# Recognition of a cupin surface by an antibody Fv

A surface that mixes charged and nonpolar groups poses a chemical problem for a binder. Covering its nonpolar parts is favorable, but each charged or polar group stripped of water needs a new partner. The target here, a mannose-6-phosphate isomerase-like protein of the cupin superfamily from Enterobacterales, presented such a site, with acidic side chains lying among aromatic rings and loops rich in proline and glycine.

All structures described below, and every gain, loss or lack of change in binding, were computed rather than measured.

Target sequence: MNTGSLAKIALELPEVWQSLILGKVGGANIKLIKMGGPGIPDESHADFDELLVVIEGEMALIVDGQAVILKAGDFYLIPKGASHRVPPGSHGTLLLIDRA

Starting Fv: VH: EVKLEESGGGLVQPGGSMKLSCATSGFTFSDHDMDWVRQSPEKGLEWVAEILIKAVNYATYYAESVKGRFTISRDDSKRRVYLQMNTLRAEDTGIYYCTGTSSKSFSPLYWGQGTLVTVSA VL: DVVMTQTPLSLPVSLGNQASISCRSSQSLLMIKGKNLLHWYLQKPGQSPKLLIYKASDRASGVPDRFSGSGSGTDFTLKISRVEAEDLGVYFCSQALHWPITFGSGTKLEIK

The two are predicted to dock like this:
């Protein structure tokens, strides 16, 4: 897939929080995710950073105990080792960039 | 030792109201989303409502079957959760459990012993 | 709503034997990074449910290693390698990925 609308493609995804890999760039995966439901439990990654970009909608995020609301166009770069979770209330389209 | 104790159940007529309370101890209450889950022979375990932590403004979520009739609330200073139940129906009959939700799994981790609510003419 | 279907509904077993319980969901429970938001609970007679396995395969604190969970997507299995008397009760699976959170109807494990 070389081109497309992120928000339109995300609407067609059958399941929340299941990623579609759009492609790889320099060893990083570029993933598209539909947000919804109760969210994502606490997680951390010892050996890579994660870039979250909200394309459409709103993401509630807790990083190392600190709540953040990301709106369309906002990003959050989660450093390796940071504990993070997605509480309920997130909806819309998320672009995730992490290690392959 | 983690402890959750529900109270306030009993017999109530259809259309009536009842308020359940849950006293908790032995864990950091303010760190946990709190839920009510009910159990009946006919429907088994049913999630009823959830109230989130202060960091996300105590946001609340309800099962469709109770939306508009039930209100979940919490008092972090007292380490208590409440369920105000209005316009009760026979299908609301069951054992109501107060639960503390794990942030690591989003599963009910801590469960109380339950309080019986019977809605009958 | 996501329907959680457990089989069998009743499982008679001799002590010391293996038991296997199946849980199937009507929608995928697989989320990012290969994790499945499928949980198992045990409700012993006269008690409330207690978390046994979370995220399909992780044992909760204090749960013996004779309990194991497996599966991905829509099909999940709980195994007990050597059933003991303390394992008797009703086992429930649940999912936490989709609103509303839903539970299986239960599998009663009992002595043959």
């Amino acid at each position: 897939m070389n081109t497309g609308s992120l928000a339109k493609i995300a609407l067609e995804l059958p399941e929340v929080w299941q990623s579609l890999i759009l492609g790889k760039v320099g060893g990083a995966n570029i993933k598209l995710i539909k947000m919804g439901g109760p969210g994502i439990p606490d997680e951390s990654h010892a050996d890579f950073d994660e870039l979250l970009v909200v394309i459409e909608g709103e993401m509630a995020l807790i990083v190392d105990g600190q709540a953040v609301i990301l709106k369309a166009g906002d990003f959050y770069l989660i450093p390796k080792g940071a504990s993070h979770r997605v509480p309920p209330g997130s909806h819309g389209t998320l672009l995730l960039i992490d290690r392959a | 030792e983690v402890k959750l104790e529900e109270s306030g159940g009993g017999l109530v007529q259809p259309g009536g109201s009842m308020k359940l309370s849950c006293a908790t101890s032995g864990f950091t209450f303010s760190d946990h989303d709190m839920d009510w889950v009910r159990q009946s022979p006919e429907k088994g375990l049913e999630w009823v409502a959830e109230i989130l932590i202060k960091a996300v403004n105590y946001a609340t979520y309800y099962a469709e079957s109770v939306k508009g009739r039930f209100t979940i609330s919490r008092d972090d200073s007292k380490r208590r959760v409440y369920l105000q139940m209005n316009t009760l129906r026979a299908e609301d009959t069951g054992i109501y459990y107060c639960t503390g939700t794990s942030s690591k799994s989003f599963s009910p981790l801590y469960w109380g012993q339950g309080t019986l609510v019977t809605v009958s003419a | 709503d996501v329907v959680m279907t457990q089989t069998p509904l009743s499982l008679p077993v001799s002590l010391g034997n293996q038991a296997s319980i199946s849980c199937r969901s009507s929608q995928s429970l697989l989320m990012i990074k290969g994790k499945n938001l499928l949980h198992w609970y045990l409700q012993k007679p006269g008690q409330s449910p207690k978390l046994l396995i979370y995220k399909a395969s992780d044992r909760a604190s204090g749960v013996p290693d004779r309990f194991s969970g497996s599966g991905s997507g829509t099909d999940f299995t709980l195994k007990i390698s050597r059933v003991e008397a303390e394992d008797l009760g009703v086992y429930f699976c649940s999912q936490a990925l989709h609103w509303p959170i839903t539970f299986g109807s239960g599998t009663k494990l009992e002595i043959k």

Binder residues are marked HC (heavy chain) or LC (light chain), and unmarked residues belong to the target. Numbering is sequential along each chain and follows no antibody convention. Each mutant was compared with the parent sequence, meaning the best design up to that point.

In the starting model, LC CDR1 reached from Trp17 to the acidic pair Glu50 and Asp98. Both CDR3 loops met the stretch from Gly37 to Asp42, while HC Asp33 formed a salt bridge with Arg85.

## HC Val56Ala

What HC Val56Ala did, in essence, was reduce predicted binding. The valine, in CDR2, had only grazed Pro87, and the alanine mutant could not be placed reliably on the target. So faint a contact did not readily explain the loss, and the parent sequence was kept.

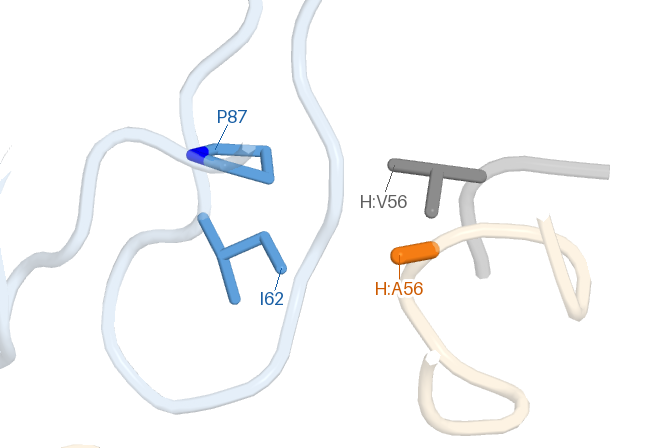
HC Val56Ala near Ile62 and Pro87, with the old side chain gray, the new one orange and target residues blue. Here and below, any dashes link polar atoms that lie close in one sampled model; a bond that most other predictions lack is treated as absent in the text.

## LC Leu30Val and LC Lys33Tyr

Carrying LC Leu30Val and LC Lys33Tyr, the binder was predicted to bind better than the parent sequence. Within CDR1, LC position 30 brushed Gln18 both before and after. LC Lys33 had packed against His45 and formed salt bridges with Glu50 and Asp98. The tyrosine hydrogen-bonded to those same acids, kept the His45 contact and also reached Phe48.

A phenol can serve carboxylates and neighboring rings at once, which plausibly suited this pocket, although the paired change left the credit unassigned. Both mutations were carried forward.

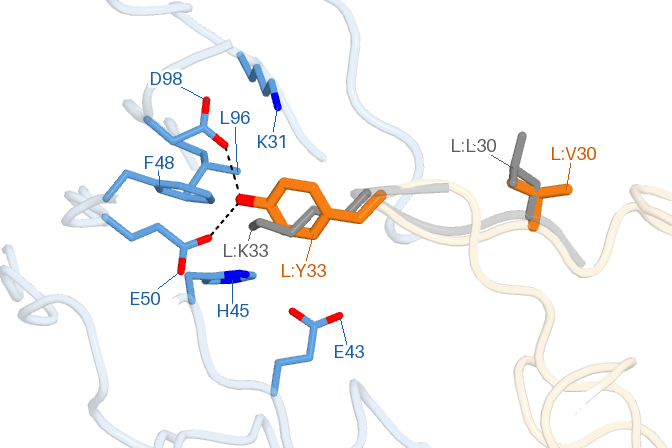
LC Lys33Tyr and LC Leu30Val, shown with His45, Phe48, Glu50 and Asp98.

## LC Ser28Asp and LC Leu97Tyr

Predicted affinity following LC Ser28Asp and LC Leu97Tyr fell sharply. LC Ser28, in CDR1, had touched Glu15 and hydrogen-bonded to Gln18, while LC Leu97, in CDR3, had rested on Val16 and Trp17. The mutant gave no dependable pose. A new carboxylate near Glu15 or a bulky ring in the leucine's place could have been responsible, and neither mutation was kept.

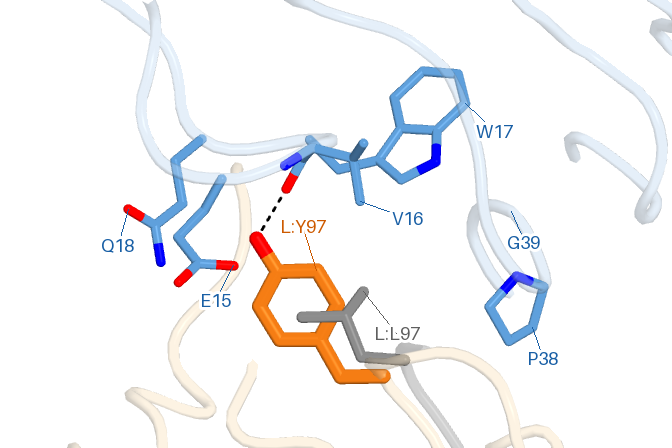
LC Leu97Tyr beside Val16 and Trp17.

## LC Tyr33Lys and LC Trp99Leu

The effect of LC Tyr33Lys with LC Trp99Leu was a large reduction in computed binding. The first removed the phenol from the pocket of His45, Phe48, Glu50 and Asp98. The second removed a CDR3 indole that had lain across Gly37, Pro38 and Pro88. No trustworthy complex emerged, so the loss could not be apportioned, and the parent sequence stood.

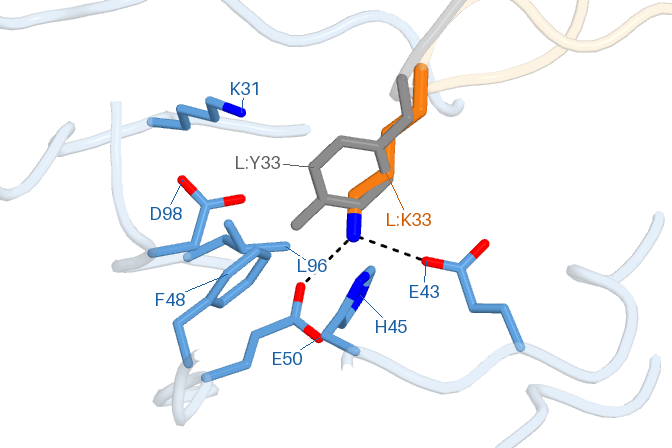
LC Tyr33Lys among His45, Phe48, Glu50 and Asp98.

## LC Gly34Asp and LC Ala96Ser

With LC Gly34Asp and LC Ala96Ser, the binder improved on the parent sequence in predicted binding. LC position 34, in CDR1, had no steady target contact in either form, and LC position 96, in CDR3, merely skimmed Pro38. Elsewhere, HC Phe106 gained contact with Pro87 and LC Ile32 with Ser19, while LC Ser28 lost its hydrogen bond to Gln18.

Direct contacts at the mutated positions did not explain the gain, which may have reflected a shift in loop conformation. Both mutations entered the parent sequence.

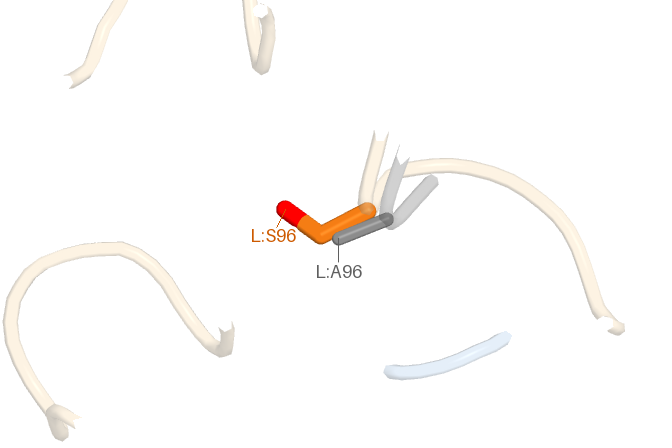
LC Ala96Ser, with no target residue close enough to be drawn.

## HC Phe106Pro and LC Ser28Asp

Modelled affinity decreased after HC Phe106Pro and LC Ser28Asp. HC Phe106, in CDR3, had spanned Pro38 to Pro41 and Arg85 to Pro87, whereas proline touched Pro41 alone. LC Asp28 lay closer against Glu15 than the serine had and hydrogen-bonded to Gln18. Backbone restriction by proline or repulsion between the acids may have contributed. The pair was discarded.

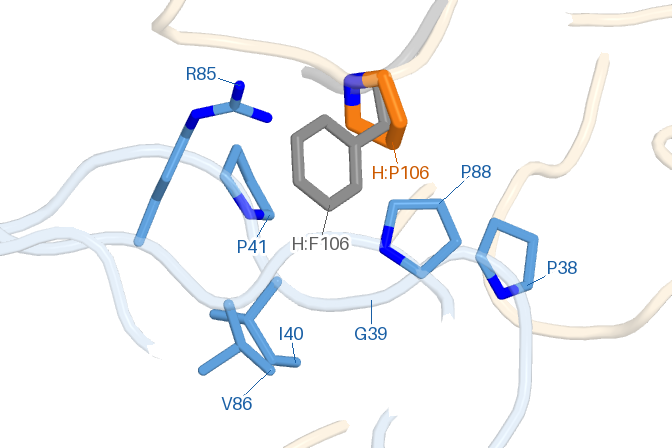
HC Phe106Pro amid Pro38 to Pro41, Arg85 and Val86.

## LC Tyr33Leu and LC Leu97Pro

Together, LC Tyr33Leu and LC Leu97Pro greatly weakened predicted binding. Leucine could not reproduce the tyrosine's hydrogen bonds to Glu50 and Asp98. LC Leu97 had made only light contact with Val16, Trp17, Gly37 and Pro38, but proline might have distorted its loop. Without a reliable pose these remained conjectures, and neither change was retained.

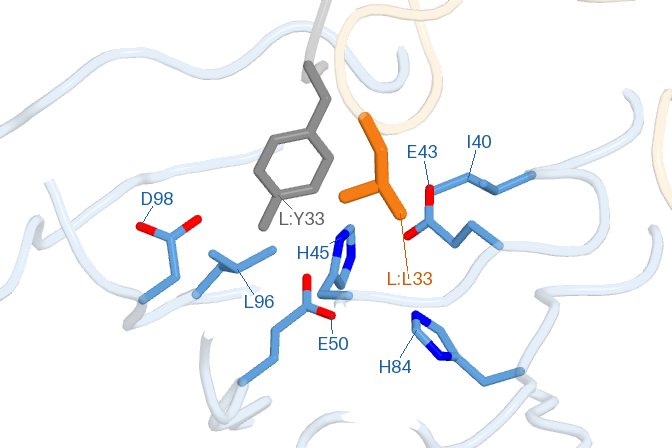
LC Tyr33Leu, laid onto the earlier design's pose, near His45, Glu50 and Asp98.

## LC Tyr33Lys

Carrying LC Tyr33Lys alone, the binder was severely impaired in predicted binding. The lysine formed salt bridges with Glu43, Glu50 and Asp98 and still touched His45, but the Phe48 contact disappeared.

This mutant isolated the preference for tyrosine over lysine, and tyrosine stayed. Charge complementarity was evidently insufficient, perhaps because a flexible, strongly hydrated lysine pays more to enter the pocket and fills it less well than a ring.

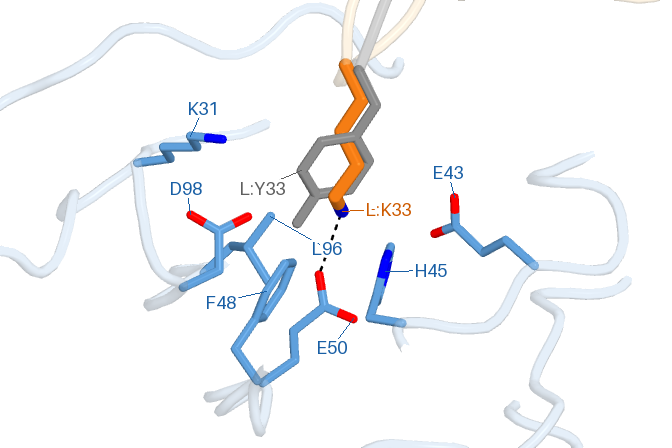
LC Tyr33Lys with Glu43, His45, Phe48, Glu50 and Asp98.

## HC Phe106Tyr and LC Tyr33Phe

Predicted affinity following HC Phe106Tyr and LC Tyr33Phe was roughly maintained. HC Tyr106 kept most of the phenylalanine's packing and added hydrogen bonds to Arg85 and to the backbone of Ile40 and Val86. LC Phe33 still packed on His45 but lost Phe48 and the hydrogen bonds to Glu50 and Asp98.

A gain may have offset a loss, or the ring at LC position 33 may have mattered more than its hydroxyl. The parent sequence was unchanged.

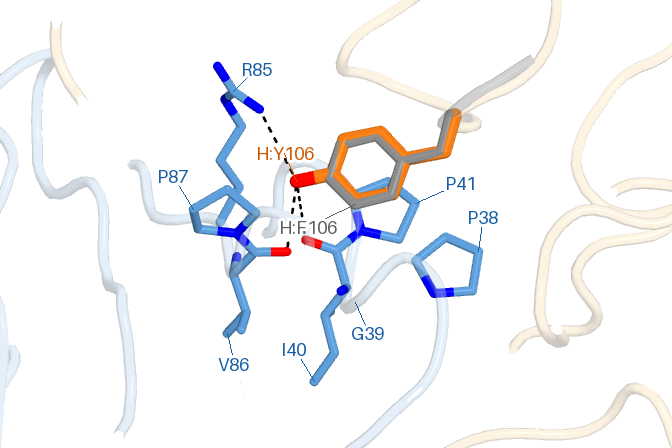
HC Phe106Tyr alongside Ile40, Pro41, Arg85 and Val86.

## HC Ser105Leu and LC Tyr33Lys

What HC Ser105Leu and LC Tyr33Lys did was lower computed binding steeply. The CDR3 serine had been at the fringe of Pro41, and the mutant yielded no credible pose. Since the lysine substitution had been very costly by itself, little could be inferred about the leucine. Both were set aside.

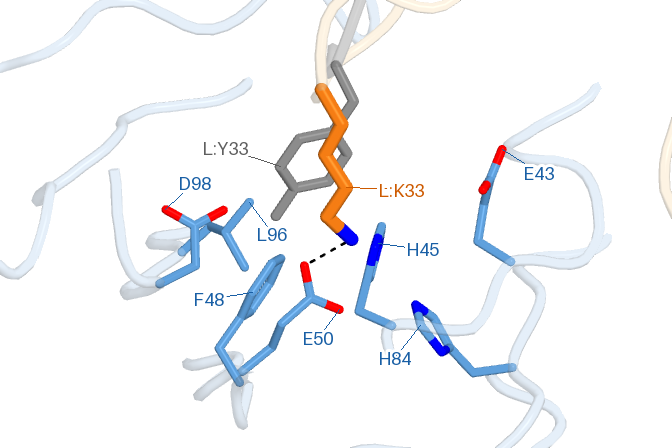
LC Tyr33Lys near Glu43, His45, Glu50 and Asp98.

## HC Asp33Val

Bearing HC Asp33Val, the binder was predicted to bind far more weakly than the parent sequence. This CDR1 aspartate only brushed Pro88 in the parent model, and the valine mutant had no well-defined pose. However, the aspartate had paired with Arg85 in the starting design and several mutants. Losing that option, or disturbing the loop, may have caused the drop. The aspartate was retained.

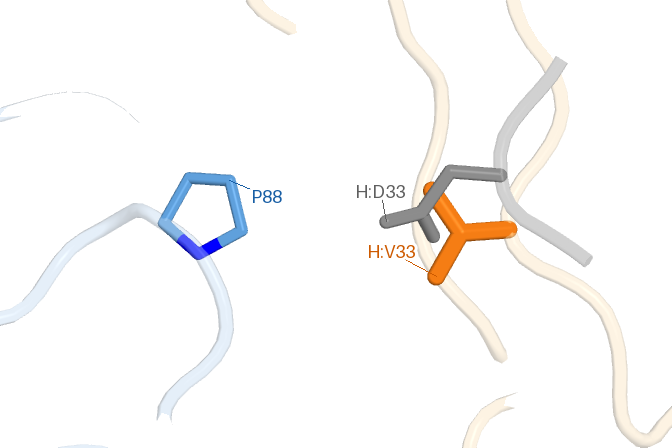
HC Asp33Val next to Pro88.

## HC Phe106Met and LC Lys35Ile

After HC Phe106Met and LC Lys35Ile, modelled affinity stayed about the same. Methionine covered Pro38 to Pro41 but gave up Arg85 to Pro87. In LC CDR1, isoleucine replaced a salt bridge to Glu43 with simple packing, and nearby LC Tyr33 shifted toward Glu43 and Glu50, away from Phe48 and Asp98. Neither the phenyl ring nor the salt bridge appeared indispensable, but the mutant was not adopted.

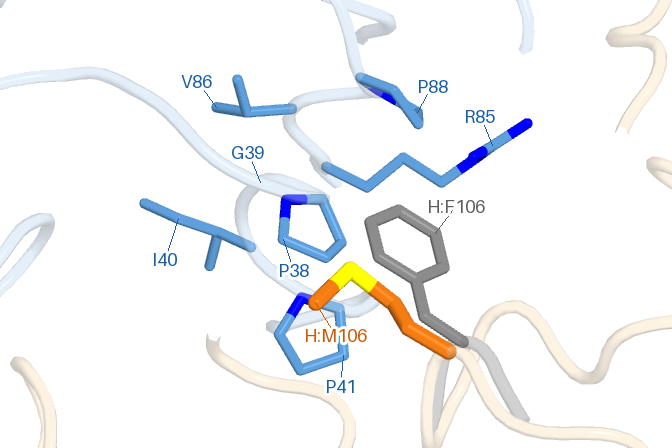
HC Phe106Met beside Pro38, Gly39, Ile40 and Pro41.

## HC Phe106Asn and LC Trp99Leu

The combination of HC Phe106Asn and LC Trp99Leu reduced predicted binding. Of the phenylalanine's broad footprint, asparagine kept only Pro41. Leucine still covered Gly37 and Pro38 but fell short of Pro88. Two aromatic rings had been removed together, so this mutant alone could not show which mattered. It was not carried forward.

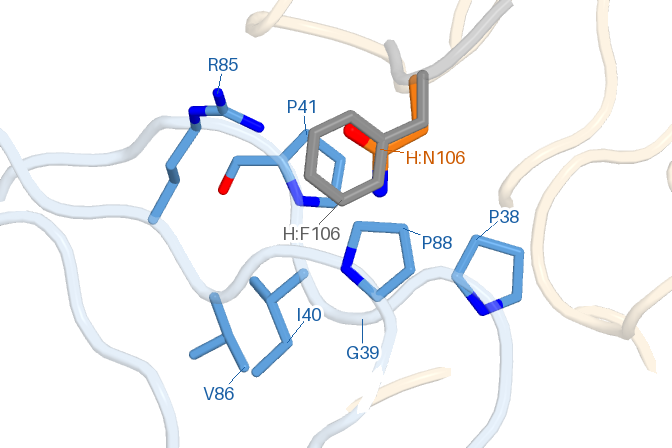
HC Phe106Asn with Pro38 to Pro41, Arg85 and Pro88.

## HC Phe106Asn

With HC Phe106Asn alone, the binder surpassed the parent sequence in predicted binding. The asparagine packed on Pro41 and hydrogen-bonded to the backbone of Gly39. HC Asp33 regained its salt bridge with Arg85, and LC Tyr33 gained packing on Glu50, although HC Ser103 lost contact with Arg85.

A small amide may have suited the loop's exposed backbone better than a large ring. The salt bridge was not a sufficient explanation, having also appeared in less successful mutants. The comparison further identified LC Trp99Leu as the liability in the preceding pair. HC Asn106 joined the parent sequence.

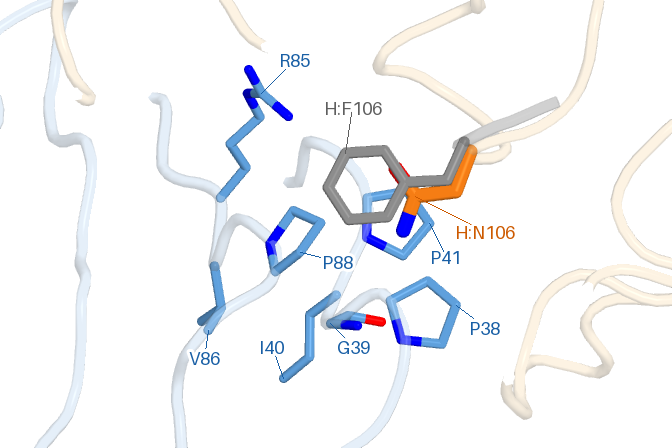
HC Phe106Asn near Gly39, Pro41 and Arg85.

## HC Lys104Tyr and LC Trp99Ile

Computed affinity following HC Lys104Tyr and LC Trp99Ile decreased greatly. In HC CDR3, tyrosine packed on Asp42, where lysine had only grazed Pro41. Isoleucine, like leucine before it, retained Gly37 and Pro38 but lost Pro88. This was consistent with a need for the indole's reach, though the tyrosine may have shared responsibility. Neither was kept.

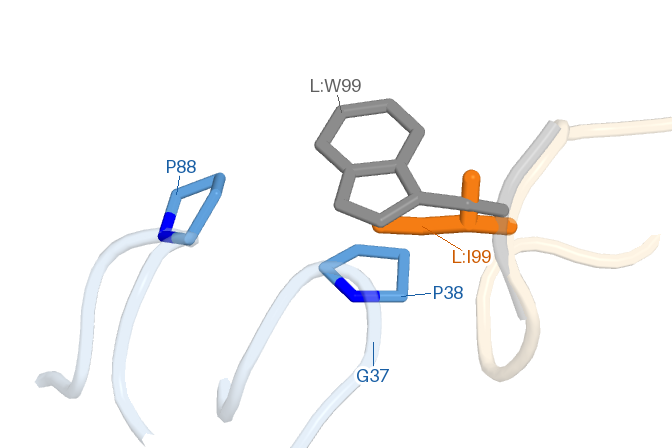
LC Trp99Ile with Gly37, Pro38 and Pro88.

## HC Ser105Leu and LC Trp99Asn

What HC Ser105Leu with LC Trp99Asn produced was a large loss of predicted binding. The leucine, like the serine, made only glancing contact with Pro41. LC Asn99 touched Gly37 and Pro38, again without reaching Pro88. Proline rings stack well on aromatic faces, which probably favored tryptophan over all these smaller substitutes. The parent sequence stood.

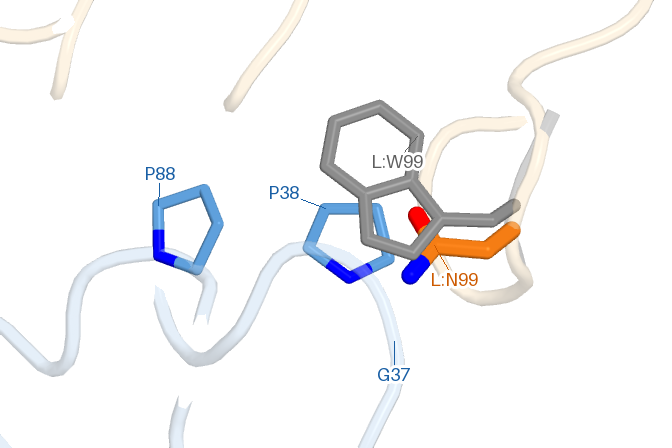
LC Trp99Asn with Gly37, Pro38 and Pro88.

## HC Ala55Val and LC Val30Thr

Carrying HC Ala55Val and LC Val30Thr, the binder improved in predicted binding. In HC CDR2, alanine had scarcely reached Ala67, whereas valine packed on both Ile62 and Ala67, plausibly burying more nonpolar strand surface. LC Thr30 made a backbone hydrogen bond to Gln18, as valine had in some earlier mutants. LC Ser28 also regained its bond to Gln18, LC Tyr33 reached Ala100, and LC Lys35 packed on Glu43. The two contributions were not separated, and both mutations were kept.

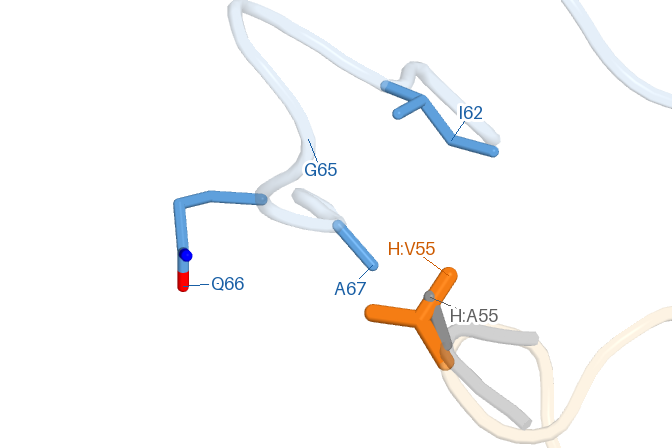
HC Ala55Val near Ile62 and Ala67.

## The resulting design

This last mutant was the best overall, with a confidently modelled interface and far better predicted binding than the starting Fv. It carried HC Ala55Val and Phe106Asn, together with LC Leu30Thr, Lys33Tyr, Gly34Asp and Ala96Ser.

Final Fv: VH: EVKLEESGGGLVQPGGSMKLSCATSGFTFSDHDMDWVRQSPEKGLEWVAEILIKVVNYATYYAESVKGRFTISRDDSKRRVYLQMNTLRAEDTGIYYCTGTSSKSNSPLYWGQGTLVTVSA VL: DVVMTQTPLSLPVSLGNQASISCRSSQSLTMIYDKNLLHWYLQKPGQSPKLLIYKASDRASGVPDRFSGSGSGTDFTLKISRVEAEDLGVYFCSQSLHWPITFGSGTKLEIK

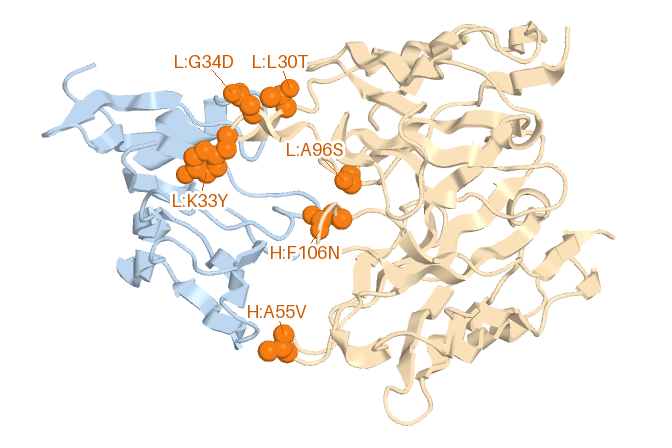
The final complex, with the target pale blue, the binder pale orange and side chains that differ from the start as orange spheres.

## What the target asks of a binder

The predictions favored an aromatic ring at LC position 33, with tyrosine able to pack on His45 and Phe48 while hydrogen-bonding to Glu50 and Asp98. They favored tryptophan at LC position 99, spanning Gly37, Pro38 and Pro88, and aspartate at HC position 33, within reach of Arg85. At HC position 106, asparagine bonded to the Gly39 backbone was preferred to phenylalanine.

Around these positions, the best model placed valines at HC positions 55 and 56 against Ile62, and LC Leu97 against Val16 and Trp17. It also had backbone hydrogen bonds from LC Ile32 to Trp17 and from HC Ser103 to Asp42, although neither binder residue was varied.

The predictions argued against lysine at LC position 33 despite the surrounding acids, against smaller side chains at LC position 99, and against HC Asp33Val and HC Val56Ala. Aspartate at LC position 28, leucine at HC position 105, proline at HC position 106, and tyrosine or proline at LC position 97 were disfavored less certainly, having appeared only in double mutants.